Designing a minibinder for translation initiation factor IF-3

The target is translation initiation factor IF-3 from Pseudomonadota.

Target sequence: MEEFAIAIRRGRGRPQQPEAPKDRINKAITGTPEVRLIDAEGEQAGVVSIQDALAQAADAGLDLVEITAKANPPVCKIMDYGKYLYQQQKKQHEAKKKQKQVQLKEVKFRPGTEEGDYQVKLRNLVKFLEKGDRVKVTIWFRGREITHKELGLKVLERVRDDIQEFGTVEQMPKMEGRQMQMMVAPIKKK

Starting binder sequence: SEEEKESIIRIGANYYLYKGLSYEEAKEKFKEIAEEFGDYDEEMLERFKEVYKENEEYFKRLKQ

Computed backbone of the complex, before any changes:
């Protein structure tokens, strides 16, 4: 009972509060007298005192960032942390954008799809997979057809078998309202 | 995209506030980086100002 209410409160309805950086930087790097230092150009400067590392970062107008706390001594790098954060966000959004820009095609079947119509739609599905698109394969139930979900599942299972050479099932068949959906991804080129 | 810009702006403003930069210092650093990545526009900078000012009081308390 209360878990549902807690999940709603933790959902999208609250703006995030400002947070401290996830990485330890500058004077937040505590508990070690020495660090293994990597300079701004990526060159190893060896093991130096934490005071010397902080001074070198400050002299460069940059930040001392702890990269590897598990190492002994910890590994730290001199970098522009603001630029690093900017870059990391660009990488994350580019990765998400590539996933979205892989085109998502949709091929629709009926629970009682006739063989001729099946073959036409199968050909289109294969064509999309050969082009590298992900395909949402949808069974659309109308009226009383939704009482026979097993017929839709049989169609999707047949599609899976028929496309084995061109793609793999990325998401197993599931109901979404009056539709049964299966996601298929193309097989990578050799 | 607008989501990408908003995330970049909030993370950047929060870091510069955490670091204790004045608005003018933070603005110049953010602008320089955005220009380097080819992202800069005036709307982005206006949004940065809004986010910085919105959270400024919070970070001043953290330093005290």
């Amino acid at each position: 009972m209360e878990e549902f209410a807690i999940a709603i409160r933790r959902g999208r309805g609250r703006p995030q509060q400002p947070e401290a950086p996830k990485d330890r930087i500058n004077k937040a790097i505590t508990g070690t007298p020495e660090v293994r230092l990597i300079d701004a150009e990526g060159e190893q400067a060896g093991v130096v005192s934490i005071q010397d590392a902080l001074a070198q970062a400050a002299d460069a107008g940059l930040d001392l960032v702890e990269i590897t706390a598990k190492a002994n001594p910890p590994v730290c790098k001199i970098m522009d942390y603001g630029k690093y954060l900017y870059q990391q966000q660009k990488k994350q959004h580019e990765a998400k954008k590539k996933q979205k820009q892989v085109q998502l095609k949709e091929v629709k079947f009926r629970p009682g799809t006739e063989e001729g119509d099946y073959q036409v739609k199968l050909r289109n599905l294969v064509k999309f997979l050969e082009k590298g698109d992900r395909v949402k394969v949808t069974i659309w139930f109308r009226g009383r057809e939704i009482t026979h979900k097993e017929l839709g599942l049989k169609v999707l299972e047949r599609v899976r078998d028929d496309i084995q050479e061109f793609g793999t099932v990325e998401q197993m068949p599931k109901m979404e309202g009056r539709q049964m959906q299966m996601m298929v991804a193309p097989i990578k080129k050799k | 995209s607008e989501e990408e810009k908003e995330s970049i702006i909030r993370i950047g403003a929060n870091y510069y506030l955490y670091k204790g930069l004045s608005y003018e210092e933070a603005k110049e650093k953010f602008k320089e980086i955005a220009e380097e990545f080819g992202d800069y526009d005036e709307e982005m900078l206006e949004r940065f100002k809004e986010v910085y000012k919105e959270n400024e009081e919070y970070f001043k308390r953290l330093k005290q």

All structures here are computed models of the complex, and all outcomes are predictions rather than measurements.

The first trial, E4→R + Y58→W, is predicted to weaken binding. In the binder's first helix, E4 forms a salt bridge with target K90; arginine keeps the contact with target H93 but brings like charges together. In the third helix, W58 meets target Q17 where tyrosine met P18. Repulsion is a plausible cost, though either edit could be responsible. The starting sequence remains the working design.

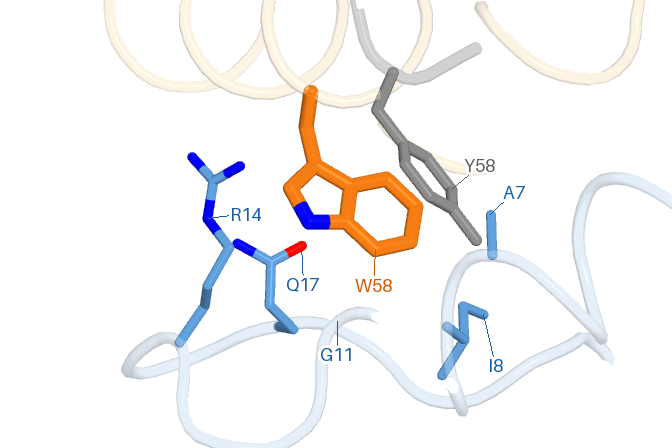
Y58→W near target R14 and Q17, with the old binder overlaid on the new pose, the old side chain gray, the new one orange and target residues blue. Each close-up shows one of several predicted models, with close polar atoms joined by dashes; the discussion ignores those that don't recur across predictions.

With I11→L + D39→G, predicted binding is much weaker. Binder I11 rests against L85 and Q89 on a target helix, while D39, in a binder loop, hydrogen-bonds to target Y86 and pairs with K90. Leucine changes the branching, and glycine removes the acidic side chain altogether. The variant has no reliable modelled placement, and the two effects cannot be separated.

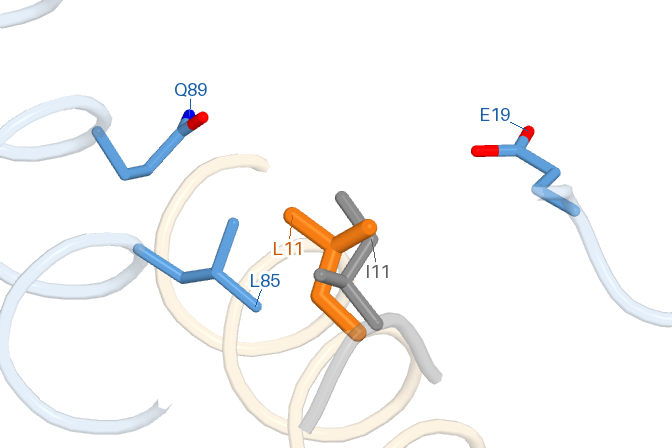
I11→L with target E19, L85 and Q89.

The third trial, Y15→R, is expected to give a far weaker binder. Y15 extends from the first helix into a pocket lined by target P21, I25, Y81, G82 and L85, and hydrogen-bonds to target D63. Arginine might seem a good partner for that aspartate, but the complex becomes uncertain. A flexible, charged chain is probably a poor substitute for a ring in this largely nonpolar site.

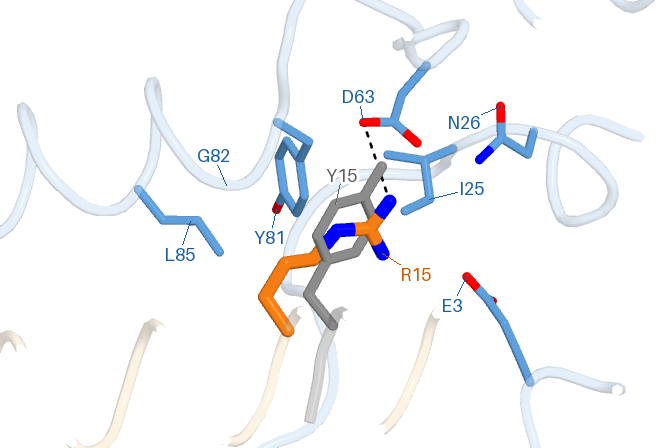
Y15→R with target I25, D63, Y81, G82 and L85.

Under Y15→R + F59→M, the modelled interaction again gets much weaker and the pose is unresolved. F59, in the binder's third helix, originally touches target P18. Since arginine alone produces a large loss, this trial says little about methionine, except that it offers no rescue.

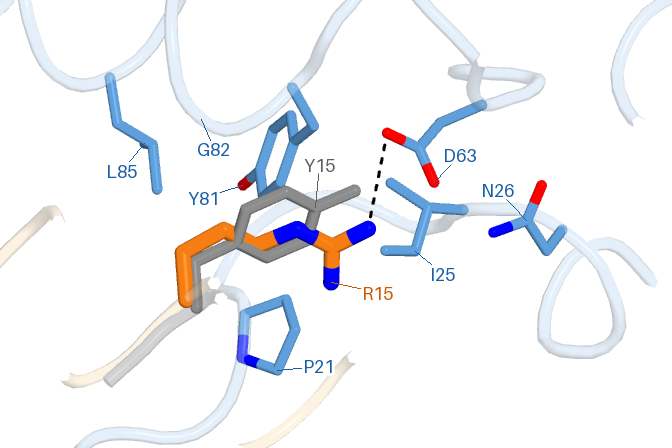
Y15→R with target P21, I25, D63, Y81 and L85.

F37→E leaves predicted binding about the same. The phenylalanine, in the binder's second helix, lies across target K83, Y86, Q87 and K90. Glutamate still touches Y86, hydrogen-bonds to Q87 and forms a salt bridge with K90, while binder E4 loses its own bridge to that lysine. Polar contacts apparently compensate for the ring without improving on it, and F37 stays.

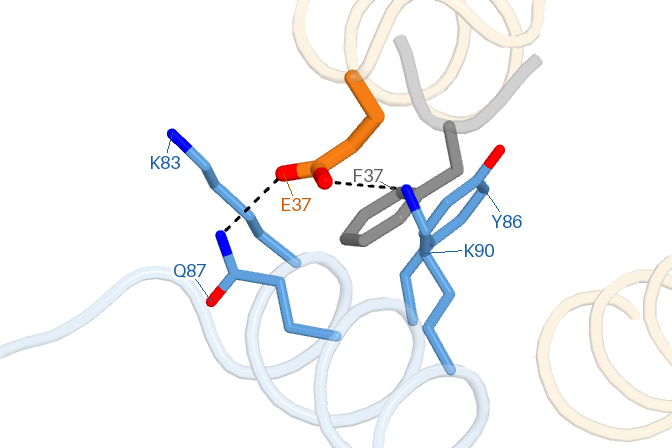
F37→E with target K83, Y86, Q87 and K90.

The next trial, E4→F, is expected neither to help nor to hurt. The ring gives up the salt bridge and lies along target Q89, K90 and H93. Other contacts rearrange: binder K29 pairs with target D80, for example, while binder M44 leaves target Y86. The E4 salt bridge seems replaceable, but the edit is not kept.

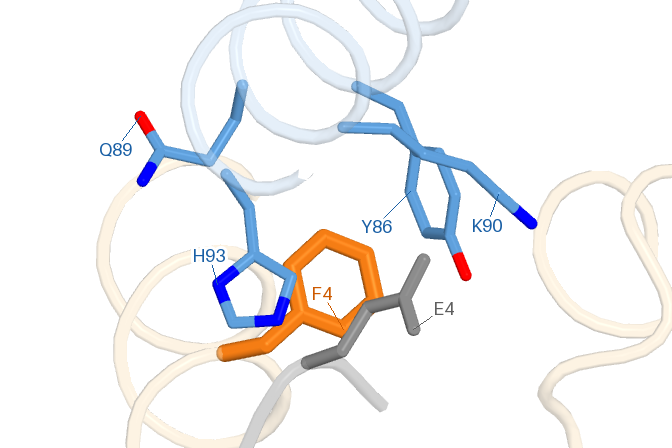
E4→F with target Y86, Q89, K90 and H93.

I11→A + G12→V is predicted to strengthen binding. Shrinking binder residue 11 gives up target L85 while retaining Q89. Next to it in the first helix, glycine had no lasting target contact, whereas valine reaches Y86. Moving nonpolar bulk toward that ring may improve the fit, although neither edit is tested alone. Both enter the working design.

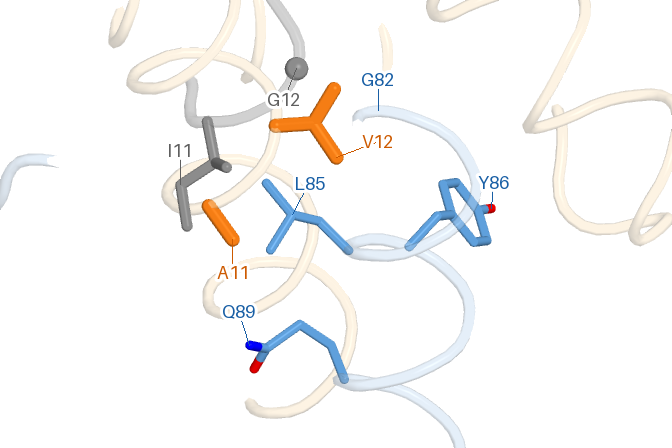
I11→A + G12→V with target G82, L85, Y86 and Q89.

After E36→D, the modelled interaction is essentially unchanged. The shorter acid still reaches from the binder's second helix to form a salt bridge with target K83, though binder S7 loses its hydrogen bond to target Q89. Either length appears adequate, and the working design keeps E36.

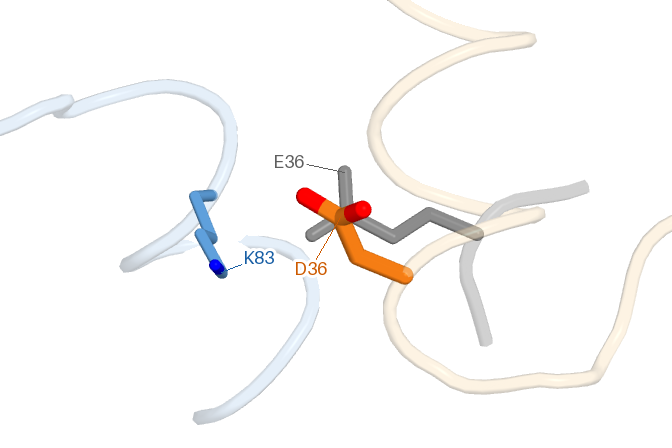
E36→D with target K83.

The ninth trial, Y18→Q + I33→K, is expected to hurt. Binder Y18 rests on P21 in a target loop, whereas glutamine only grazes A20 and P21. In the second helix, K33 retains isoleucine's contacts with target K83 and Y86, reaches G82 and adds a salt bridge to D80. Binder E4 also gains a hydrogen bond to target H93. Losing the ring against proline, or placing a charge beside K83, may outweigh these additions. Neither edit is kept.

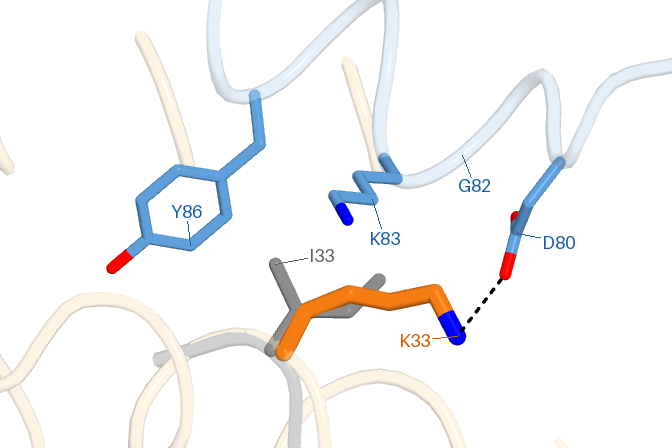
I33→K with target D80, G82, K83 and Y86.

With Y15→F, predicted binding is stronger. Removing the hydroxyl eliminates the hydrogen bond to target D63, yet the ring keeps its contacts with P21, I25, D63, Y81, G82 and L85. Binder R10 also gains a contact with target P15. The pocket seems to value the ring more than the hydrogen bond, perhaps because burying a hydroxyl costs more than that bond repays. F15 joins A11 and V12 in the working design.

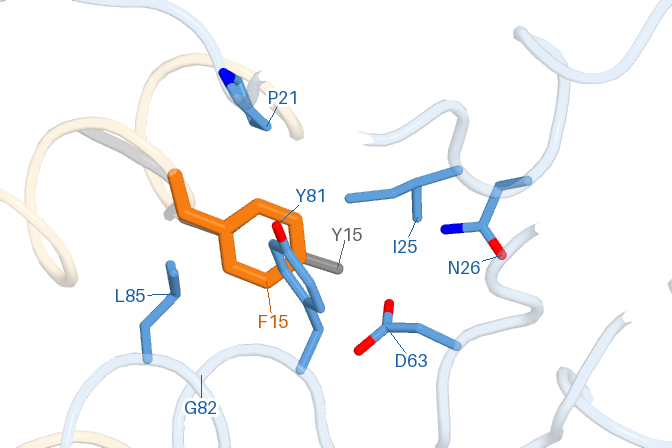
Y15→F with target P21, I25, D63, Y81, G82 and L85.

S7→T makes no appreciable difference to predicted binding. Both side chains offer a hydroxyl from the binder's first helix, and both hydrogen-bond to target Q89. Binder R10 loses target P15, suggesting that this contact contributes little. Serine is retained.

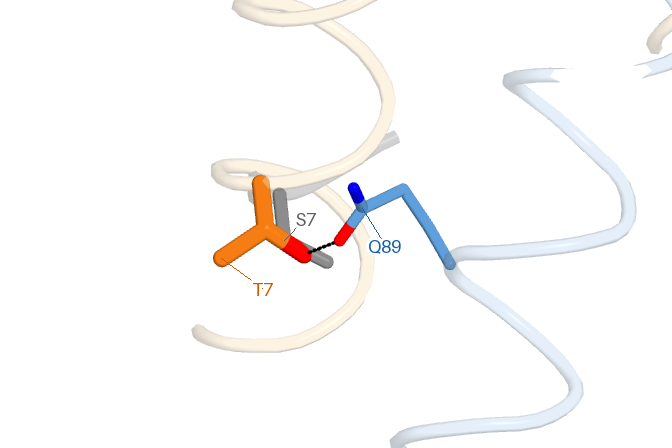
S7→T with target Q89.

For E4→Y, the modelled interaction holds roughly steady. Glutamate in the working design pairs with target K90 and hydrogen-bonds to H93; tyrosine simply lies against both, and binder R10 again leaves target P15. As with phenylalanine, an aromatic surface seems an even exchange for the polar interactions, so E4 stays.

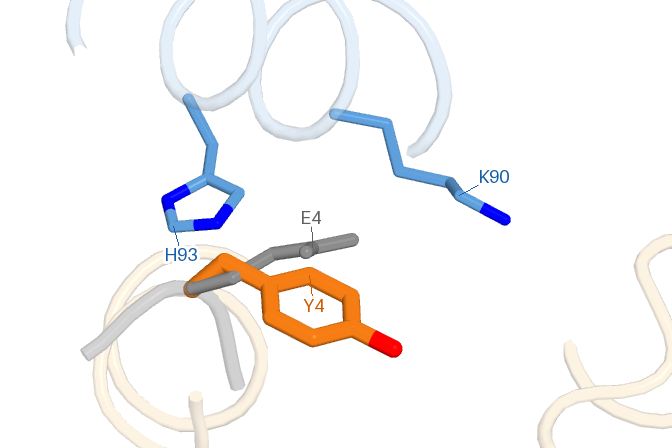
E4→Y with target K90 and H93.

E36→K + Y58→F is expected to give a binder of similar strength. The charge reversal removes the salt bridge to target K83, leaving K36 without a stable partner. Binder F58 keeps target P18 but loses tyrosine's hydrogen bond and other contact with Q17, and binder R10 parts from target P15. Unless the edits offset each other, these interactions matter little. The working design is unchanged.

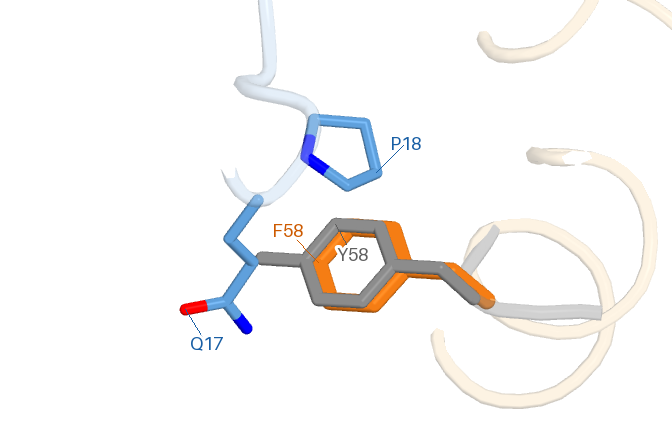
Y58→F with target Q17 and P18.

I8→A is predicted to weaken binding. Isoleucine reaches from the binder's first helix to target Y86, Q89 and K90, whereas alanine touches Y86 and Q89 but falls short of K90. Binder E3, E4 and S7 gain contacts along the same target helix, evidently without making up the loss. The larger hydrophobic side chain probably fills this space better, and I8 is kept.

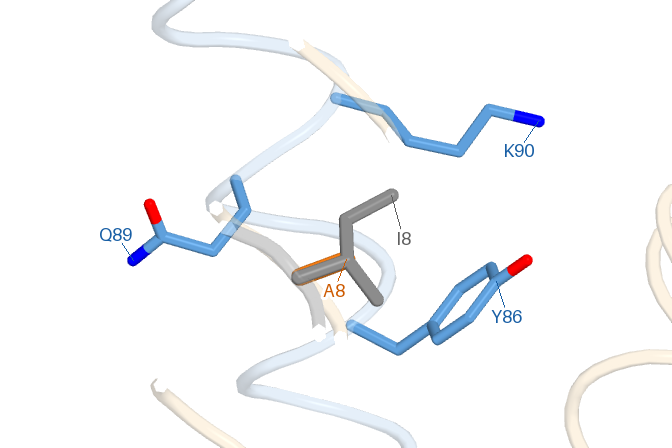
I8→A with target Y86, Q89 and K90.

With A11→Q + F15→W, the modelled interaction gets weaker. Binder Q11 only brushes target Q17, L85 and Q89, where alanine sat against Q89. Tryptophan hydrogen-bonds to target D63 and reaches target F4, but loses P21 and G82. The binder shifts: its V12 meets target G82 and its Y16 meets D80, while its R10, Y18 and N55 leave the target's proline-rich loop. Added bulk may displace the first helix, though neither edit can be blamed individually. Both are set aside.

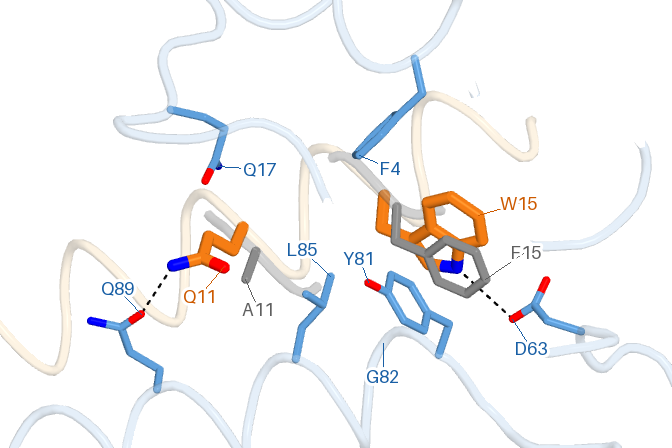
A11→Q + F15→W with target F4, Q17, D63, Y81, L85 and Q89.

The best design overall carries I11→A + G12→V + Y15→F. It is expected to be a much stronger binder than the starting sequence, and its interface is modelled with confidence.

Final binder sequence: SEEEKESIIRAVANFYLYKGLSYEEAKEKFKEIAEEFGDYDEEMLERFKEVYKENEEYFKRLKQ

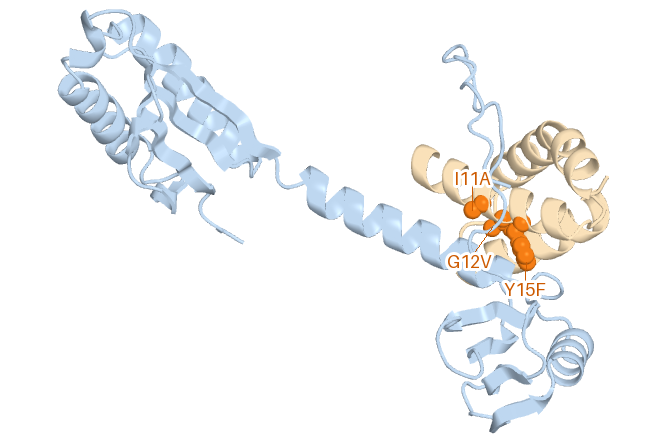
The final complex, with the target pale blue, the binder pale orange and the changed side chains as orange spheres.

For this target, the predictions favor well-fitted nonpolar side chains along the binder's first helix. Position 15 does best with phenylalanine in the pocket formed by target P21, I25, Y81, G82 and L85. Position 8 favors isoleucine over alanine, and alanine at 11 with valine at 12 suits the surface around target Y86 and Q89. Binder F30, I33, A34, F37, D39 and M44 also surround Y86, while binder Y18, N55, Y58 and F59 meet the target's proline-rich loop, though most of these are not tested individually.

The predictions are more permissive at binder positions 4, 7, 36 and 37. These accept, respectively, glutamate or an aromatic ring, either small hydroxyl side chain, either acid, and phenylalanine or glutamate. The clearest thing to avoid is arginine at 15, followed by trimming I8 to alanine. Caution also applies to the pairs E4→R + Y58→W, I11→L + D39→G, Y18→Q + I33→K and A11→Q + F15→W, whose individual costs are unresolved. Overall, predicted binding appears to gain more from a close nonpolar fit than from additional hydrogen bonds or salt bridges.